# A helical minibinder against a Pasteurellaceae DUF302 protein

The starting design was an 80-residue minibinder that laid its first two helices across a loop-rich surface of its target, a DUF302 domain-containing protein from Pasteurellaceae. All structures here were computer models, and every effect on binding was predicted from them rather than measured.

Target sequence: MTFRKTLGLLAAMLPALSQAELADNGLLTVTSRYDAPETVQRIEQAVTDKGMTVFGIIDHQKAAQENELTMPAATVILFGNPKAGTPIMLASPTMALDLPLKALIWEDQQGTVFVSLNKAAFLGQRHGVAQDIVRKLAGAETLIPNAVK

Starting binder: SSPRDEYLATIVRIILARVRRAFRLFLEALAEGDREMAAYWFEQIIKYLEELYEYRRILRKFPHLRRRYFYYLRLYRRYV

Structure prediction before any mutation:
């Protein structure tokens, strides 16, 4: 009885654990109602209206085209607020690899436009920062989707 | 076709995918009575079809791309 009970319990645990670990890539992804240029503009406006700074924009499609390569739209917006980010980086210096926050506007092969960003909870787990501390970054997870829906 | 022509054909494929999506969203907005979104996507359809016309040399060289362009041009005409 012990071997078959142990095997059945182990089998029941493996699928659940495997699904949780494989499914979580730390990204929140939403579909945009707009084309990629309008989506970028709406996100820029939303973050600046909230008093955040846009630190940079990386246009991967433009860079590809300048080198005679092609790709669908892919644009990264770097944004944040040092008042929120500095205490978090003091709690864990490696957080500076993932701050400022980034929104990726990207287009699939069907022309559908998505926006992806790192979840604050994932960043806290990655860098060993308490969840109540990284929650100060989580406002983007409401702000960004609302700007493009 | 040349390497340059294949590069430009890939750009045309990207624009055609945008037209397909723009038509889907335009028709959905019409069905929902969302006049603002319907007007927005109809404007994008016009813009993308104009962009495709600028690639008419490539459309002539790639018949499958040209057929897709004419399909959407005919569909556009049904709504003007």
């Amino acid at each position: 009885m012990t071997f078959r009970k142990t095997l059945g319990l182990l089998a029941a645990m493996l699928p659940a654990l495997s699904q949780a670990e494989l499914a979580d890539n730390g990204l929140l992804t939403v579909t945009s109602r707009y084309d990629a240029p309008e989506t970028v503009q709406r996100i820029e406006q939303a973050v600046t209206d909230k008093g955040m700074t846009v630190f940079g924009i990386i246009d991967h499609q433009k860079a590809a085209q300048e080198n005679e390569l092609t790709m669908p739209a892919a644009t990264v917006i770097l944004f944040g607020n040092p008042k929120a980010g500095t205490p978090i980086m003091l709690a864990s210096p490696t957080m500076a690899l993932d701050l400022p926050l980034k929104a990726l506007i990207w287009e699939d092969q069907q022309g559908t436009v998505f926006v992806s960003l790192n979840k604050a909870a994932f960043l806290g787990q990655r860098h060993g920062v308490a969840q109540d501390i990284v929650r100060k970054l989580a406002g983007a997870e409401t702000l960004i989707p609302n700007a493009v829906k | 076709s040349s390497p340059r022509d294949e590069y430009l054909a890939t750009i045309v494929r990207i624009i055609l995918a945008r037209v397909r999506r723009a038509f889907r969203l335009f028709l959905e907005a019409l069905a929902e009575g969302d006049r603002e979104m319907a007007a927005y996507w109809f404007e994008q359809i016009i813009k993308y079809l104009e962009e495709l016309y600028e690639y008419r040399r490539i459309l002539r060289k790639f018949p499958h791309l040209r057929r897709r362009y004419f399909y959407y041009l005919r569909l556009y005409r049904r709504y003007v």

The binder's first helix ran along the target loop from Glu68 to Met71, and its Arg21 reached the backbone of target Ser32 and Tyr34. The second helix covered target Arg33 to Glu38, with binder Tyr40, Trp41, Lys47 and Tyr48 gathered around target Asp35.

Each candidate was built from and compared with the baseline, the best design so far. Its substitutions were carried forward only if they improved the prediction.

## Leu27Arg

Binder Leu27, in the first helix, had no lasting contact with the target. With arginine there, predicted affinity was essentially unchanged. The new side chain found no steady partner either, which probably explained the indifference, and leucine stayed.

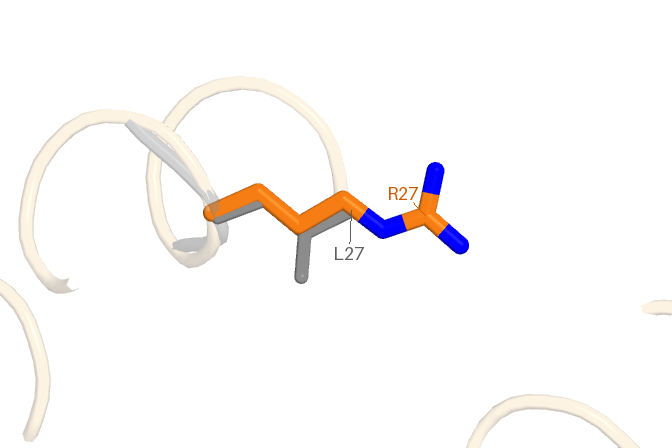
Leu27Arg, with the old side chain gray and the new one orange; target residues, blue in close-ups, are too distant to appear here. These views use one predicted model apiece and draw its polar contacts as dashes; some don't hold up in repeat predictions, and the text doesn't count them.

## Ile11Tyr/Arg21Lys

Binder Ile11 rested against target Thr70, while Arg21 hydrogen-bonded to the backbone of target Ser32 and Tyr34 and lay along Gly111, Thr112 and Val113. Tyrosine and lysine in their places made the modelled interaction far weaker. No reliable bound arrangement emerged. Lysine kept the charge but lacked arginine's branched hydrogen-bonding tip, a plausible cause, although the bulky tyrosine could also have interfered.

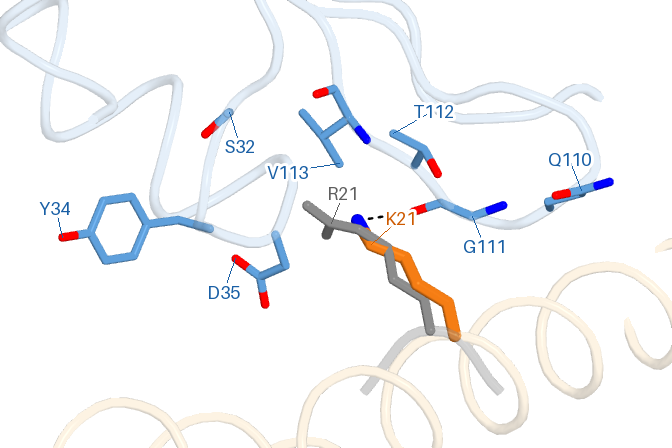
Arg21Lys among target Ser32, Tyr34, Asp35 and Gln110 to Val113.

## Arg21Ile/Leu25Arg

This candidate replaced the backbone-bonding Arg21 with isoleucine and put arginine a helical turn away, where binder Leu25 grazed target Arg33. Predicted affinity fell steeply, and the binder could not be placed with confidence. Apparently an arginine nearby was no replacement for one at position 21.

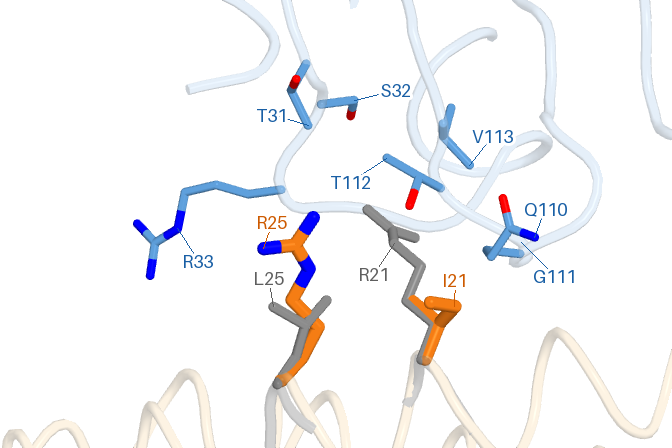
Arg21Ile/Leu25Arg overlaid on the baseline pose, near target Thr31 to Arg33 and Gln110 to Val113.

## Tyr40Glu/Lys47His

On the binder's second helix, Tyr40 pressed against target Tyr34 and Glu38 and hydrogen-bonded to both the backbone and side chain of Asp35. Binder Lys47 formed a salt bridge with that same aspartate. The candidate with glutamate and histidine was predicted to bind much more weakly, and its position was uncertain. Adding an acid and removing a positive charge both seemed ill suited to this acidic patch.

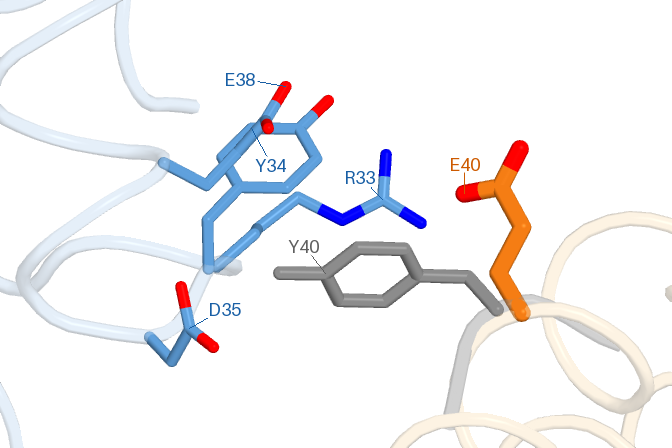
Tyr40Glu overlaid on the baseline pose, beside target Arg33, Tyr34, Asp35 and Glu38.

## Ile14Phe/Tyr40Glu

Here the same glutamate was paired with phenylalanine in place of binder Ile14, which touched target Met71. The modelled interaction weakened greatly, leaving no dependable picture of the contacts. Suspicion fell on the shared Tyr40Glu, but neither pairing isolated it.

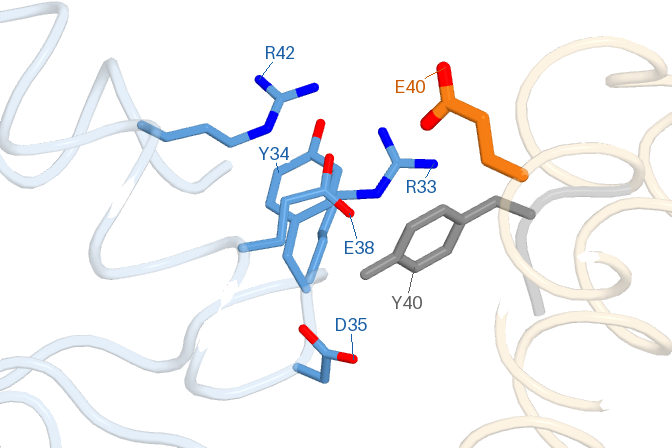
Tyr40Glu with target Arg33, Tyr34, Asp35, Glu38 and Arg42.

## Arg21Phe

Binder Arg21, which linked the target's Ser32 loop to its Gly111 strand, was now replaced alone. Phenylalanine brought a large fall in predicted affinity, with no convincing docked structure. A ring could offer packing but no hydrogen bonds to backbone carbonyls, so this site likely needed more than bulk.

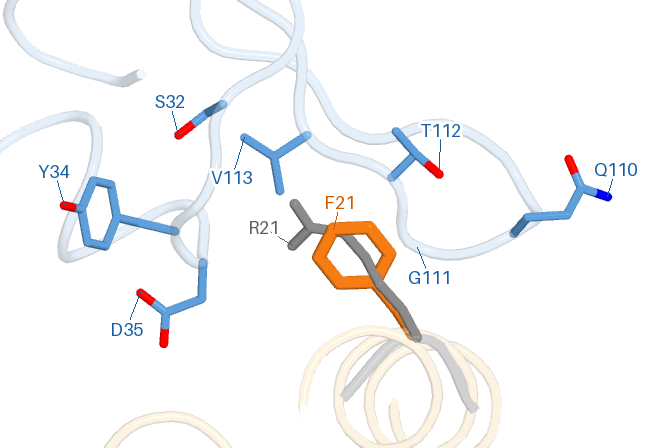
Arg21Phe overlaid on the baseline pose, near target Ser32, Tyr34 and Gly111 to Val113.

## Ile14Trp/Trp41Leu

Binder Ile14, next to target Met71, became tryptophan. Binder Trp41, which lay against target Tyr34 and Asp35 and hydrogen-bonded to the Arg33 backbone, became leucine. Far weaker binding was predicted, and the complex had no trustworthy geometry. Crowding at position 14, a gap at position 41, or both could have been responsible.

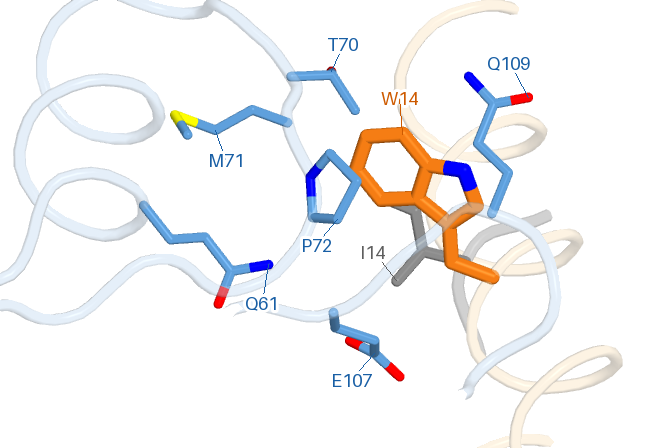
Ile14Trp with target Gln61, Thr70 to Pro72, Glu107 and Gln109.

## Ile11Met/Asp34Thr

Methionine replaced binder Ile11 beside target Thr70, and threonine replaced Asp34, a binder loop residue salt-bridged to target Arg33. Predicted affinity fell. Met11 still met Thr70, whereas Thr34 held no steady contact. The lost charge pair was the more visible explanation, though a cost from methionine could not be excluded.

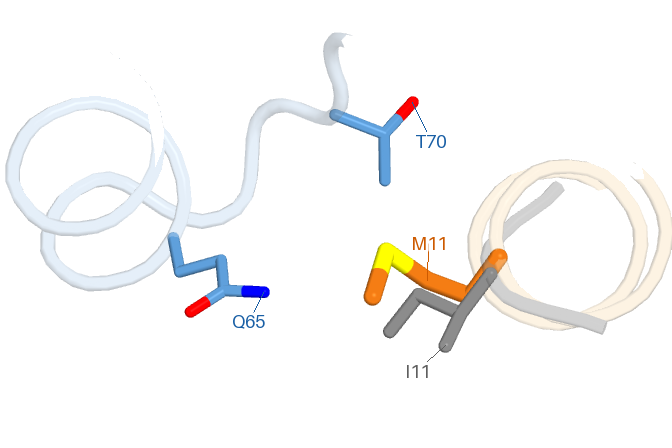
Ile11Met beside target Gln65 and Thr70.

## Glu6Arg/Thr10Gly

Early in the binder's first helix, Glu6 had no stable target partner and Thr10 leaned on target Thr70. With arginine and glycine, the modelled interaction got stronger, and this candidate became the baseline. Arg6 made no persistent contact and Gly10 only brushed Thr70, so the contacts did not explain the gain.

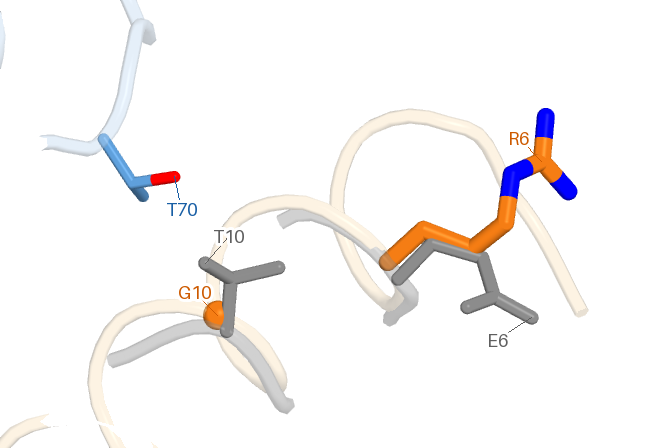
Glu6Arg/Thr10Gly with target Thr70.

## Tyr7Phe/Ile46Thr

In the new baseline, binder Tyr7 lay across target Glu68, Leu69 and Thr70 and hydrogen-bonded to the Gln65 backbone. Binder Ile46 had no regular target contact. The candidate was predicted to bind more tightly, and both substitutions were kept. Phe7 retained the loop contacts and now packed against Gln65. The hydroxyl thus appeared dispensable, although Thr46, still without a target partner, might have contributed indirectly.

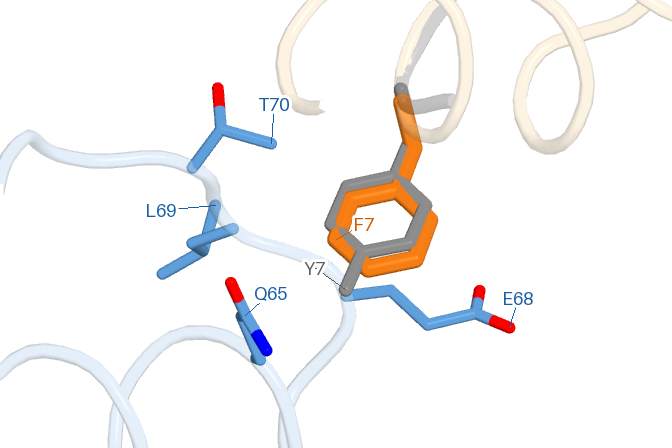
Tyr7Phe against target Gln65, Glu68, Leu69 and Thr70.

## Asp34Leu/Tyr40Leu

Leucines replaced binder Asp34, the partner of target Arg33, and binder Tyr40, the hydrogen-bonding ring at target Asp35. Predicted affinity dropped sharply, and no binding mode could be assigned with confidence. Leucine could supply neither a salt bridge nor side-chain hydrogen bonds, suggesting that hydrophobicity alone served this polar surface poorly.

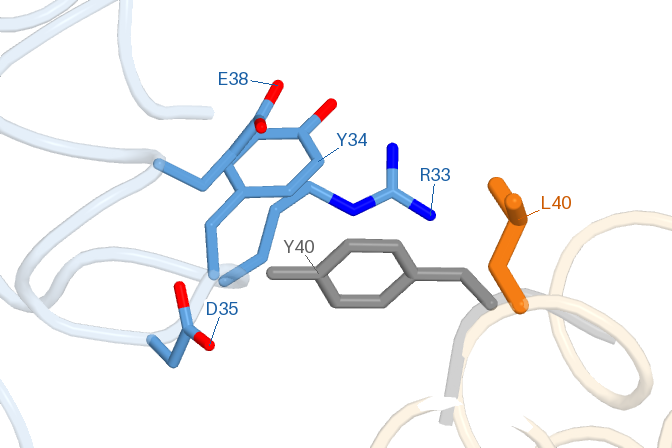
Tyr40Leu overlaid on the baseline pose, near target Arg33 to Asp35 and Glu38.

## Tyr40Glu

Glutamate now came alone at binder Tyr40, whose contacts spanned target Tyr34, Asp35 and Glu38. The modelled interaction became much weaker. Glu40 made no sustained contact, probably because it lacked the ring and faced like charges. This substitution could therefore have accounted for the earlier losses that included it, though that did not clear its companions.

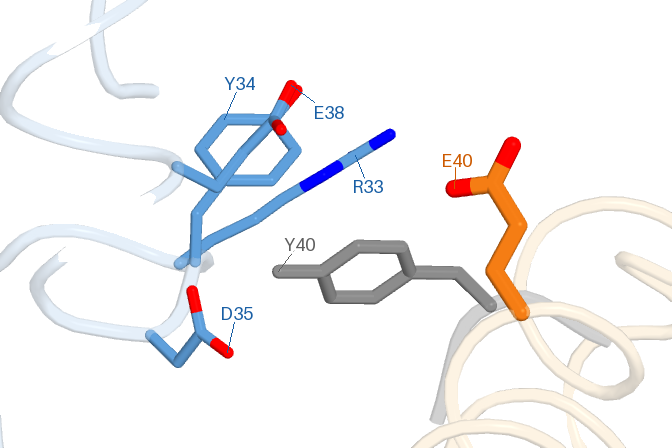
Tyr40Glu facing target Arg33, Tyr34, Asp35 and Glu38.

## Gly10Gln/Tyr40Lys

Binder Gly10, in glancing contact with target Thr70, became glutamine, while Tyr40 at the acidic patch became lysine. This pair was predicted to bind far more weakly. Gln10 did pack against Thr70, and Lys40 formed a salt bridge with target Glu38. But the tyrosine's contacts were gone, and binder Arg4, Phe7 and Tyr48 lost their respective links to target Glu68, Gln65 and Asp35. Those scattered losses seemed to outweigh the local gains.

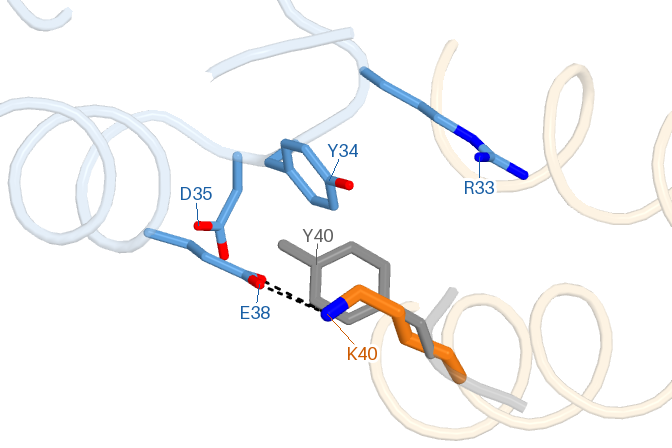
Tyr40Lys with target Arg33 to Asp35 and Glu38.

## Arg21Thr/Tyr40Val

Binder Arg21 and Tyr40 both hydrogen-bonded to the target loop from Ser32 to Asp35. Exchanging them for threonine and valine lowered predicted affinity greatly and left the binder's placement unresolved. These short, branched side chains presumably could not reproduce the original grip on the loop.

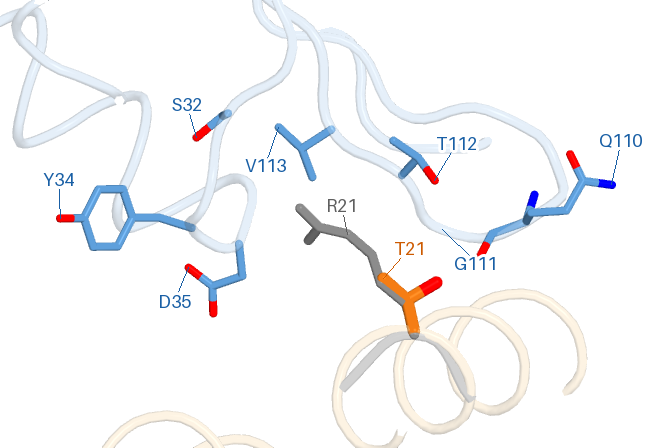
Arg21Thr overlaid on the baseline pose, near target Ser32, Tyr34 and Gly111 to Val113.

## Phe7Leu/Ala17Arg

Binder Phe7 covered target Gln65 and Glu68 to Thr70, and binder Ala17 sat against target Gln110. Leucine and arginine produced a much weaker modelled interaction. Leu7 still touched Glu68 and Leu69, and its backbone hydrogen-bonded to Thr70, but it missed Gln65. Arg17 hydrogen-bonded to the target's Gln109 backbone, while binder Arg4 lost its salt bridge to Glu68. Either substitution might have unsettled the first helix.

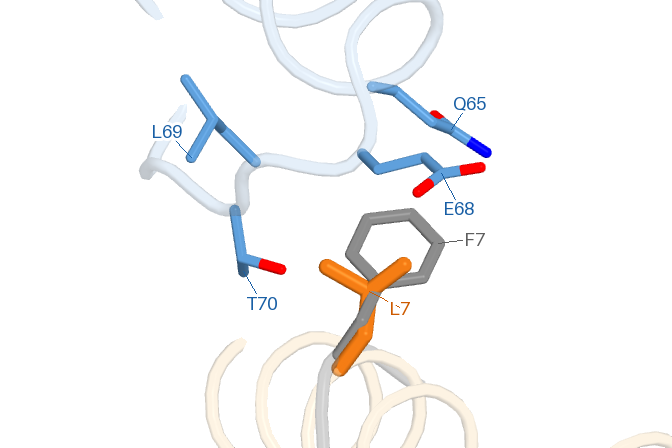
Phe7Leu beside target Gln65 and Glu68 to Thr70.

## Ala17Glu

Glutamate alone replaced binder Ala17, the small neighbour of target Gln110. Predicted affinity fell a long way. Glu17 still rested on Gln110, so the contacts gave no clear reason. Its size or charge may have been unwelcome there.

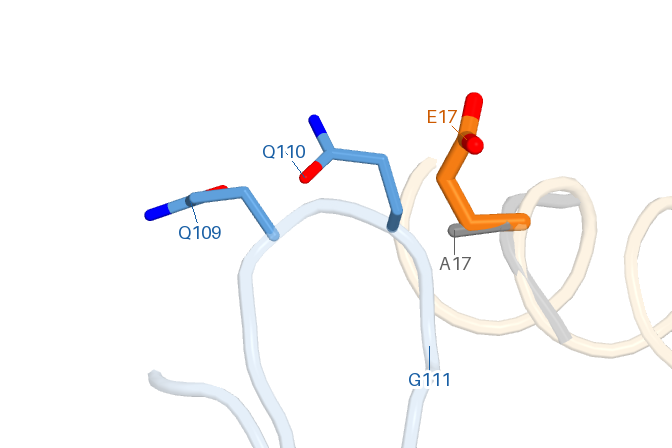
Ala17Glu with target Gln109, Gln110 and Gly111.

## Gln44Arg

Binder Gln44, in the second helix, only skimmed target Asp35. With arginine there, predicted affinity rose, and the substitution joined the baseline. Arg44 formed a salt bridge with Asp35. Since nothing else was substituted, the likely cause was a longer, positive side chain turning a marginal contact into a charge pair.

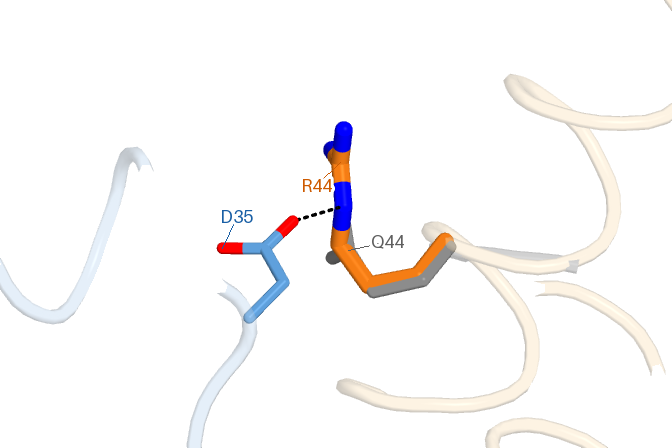
Gln44Arg beside target Asp35.

## Gly10Gln/Trp41Leu

Glutamine replaced binder Gly10 at the edge of target Thr70, and leucine replaced Trp41, which rested on target Tyr34 and Asp35. The modelled interaction got weaker. Gln10 reached Thr70, but Leu41 had no steady contact, and binder Phe7 lost target Gln65, as in the other Gly10Gln candidate. Both the missing ring and a nudge from glutamine were plausible causes.

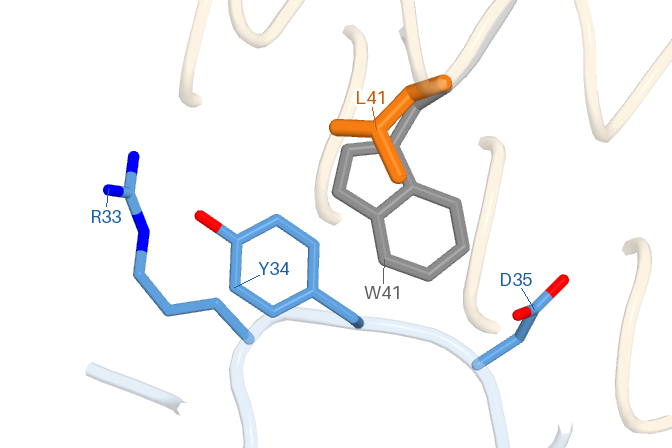
Trp41Leu with target Arg33, Tyr34 and Asp35.

## Glu6Arg/Tyr7Phe/Thr10Gly/Gln44Arg/Ile46Thr

The best design carried these five substitutions. It had a confidently modelled interface and was predicted to bind far more tightly than the start.

Final binder: SSPRDRFLAGIVRIILARVRRAFRLFLEALAEGDREMAAYWFERITKYLEELYEYRRILRKFPHLRRRYFYYLRLYRRYV

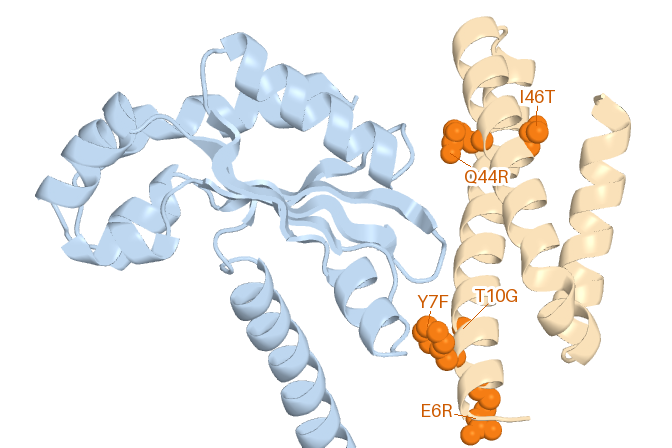
The final complex, with the target pale blue, the binder pale orange and the substituted side chains as orange spheres.

What did this target want from a binder? The predictions favored a close grip on its Ser32 to Asp35 loop: arginine at binder position 21 to hydrogen-bond with the backbone, and tyrosine at 40 to combine packing with hydrogen bonds. Every candidate that replaced either had much lower predicted affinity. They also favored arginine at 44, opposite target Asp35, and, on evidence from paired substitutions only, tryptophan at 41 and aspartate at 34, the latter opposite target Arg33.

Along the first helix, the favored design had phenylalanine at 7, glycine at 10, isoleucines at 11 and 14, and alanine at 17. Binder Arg4, Arg18, Met37 and Tyr48 also made contacts but were never varied. The predictions argued against glutamate at 17 or 40 and, more tentatively, against large rings at 11 or 14 and glutamine at 10. They favored adding a complementary charge beside the existing anchors while leaving those anchors intact.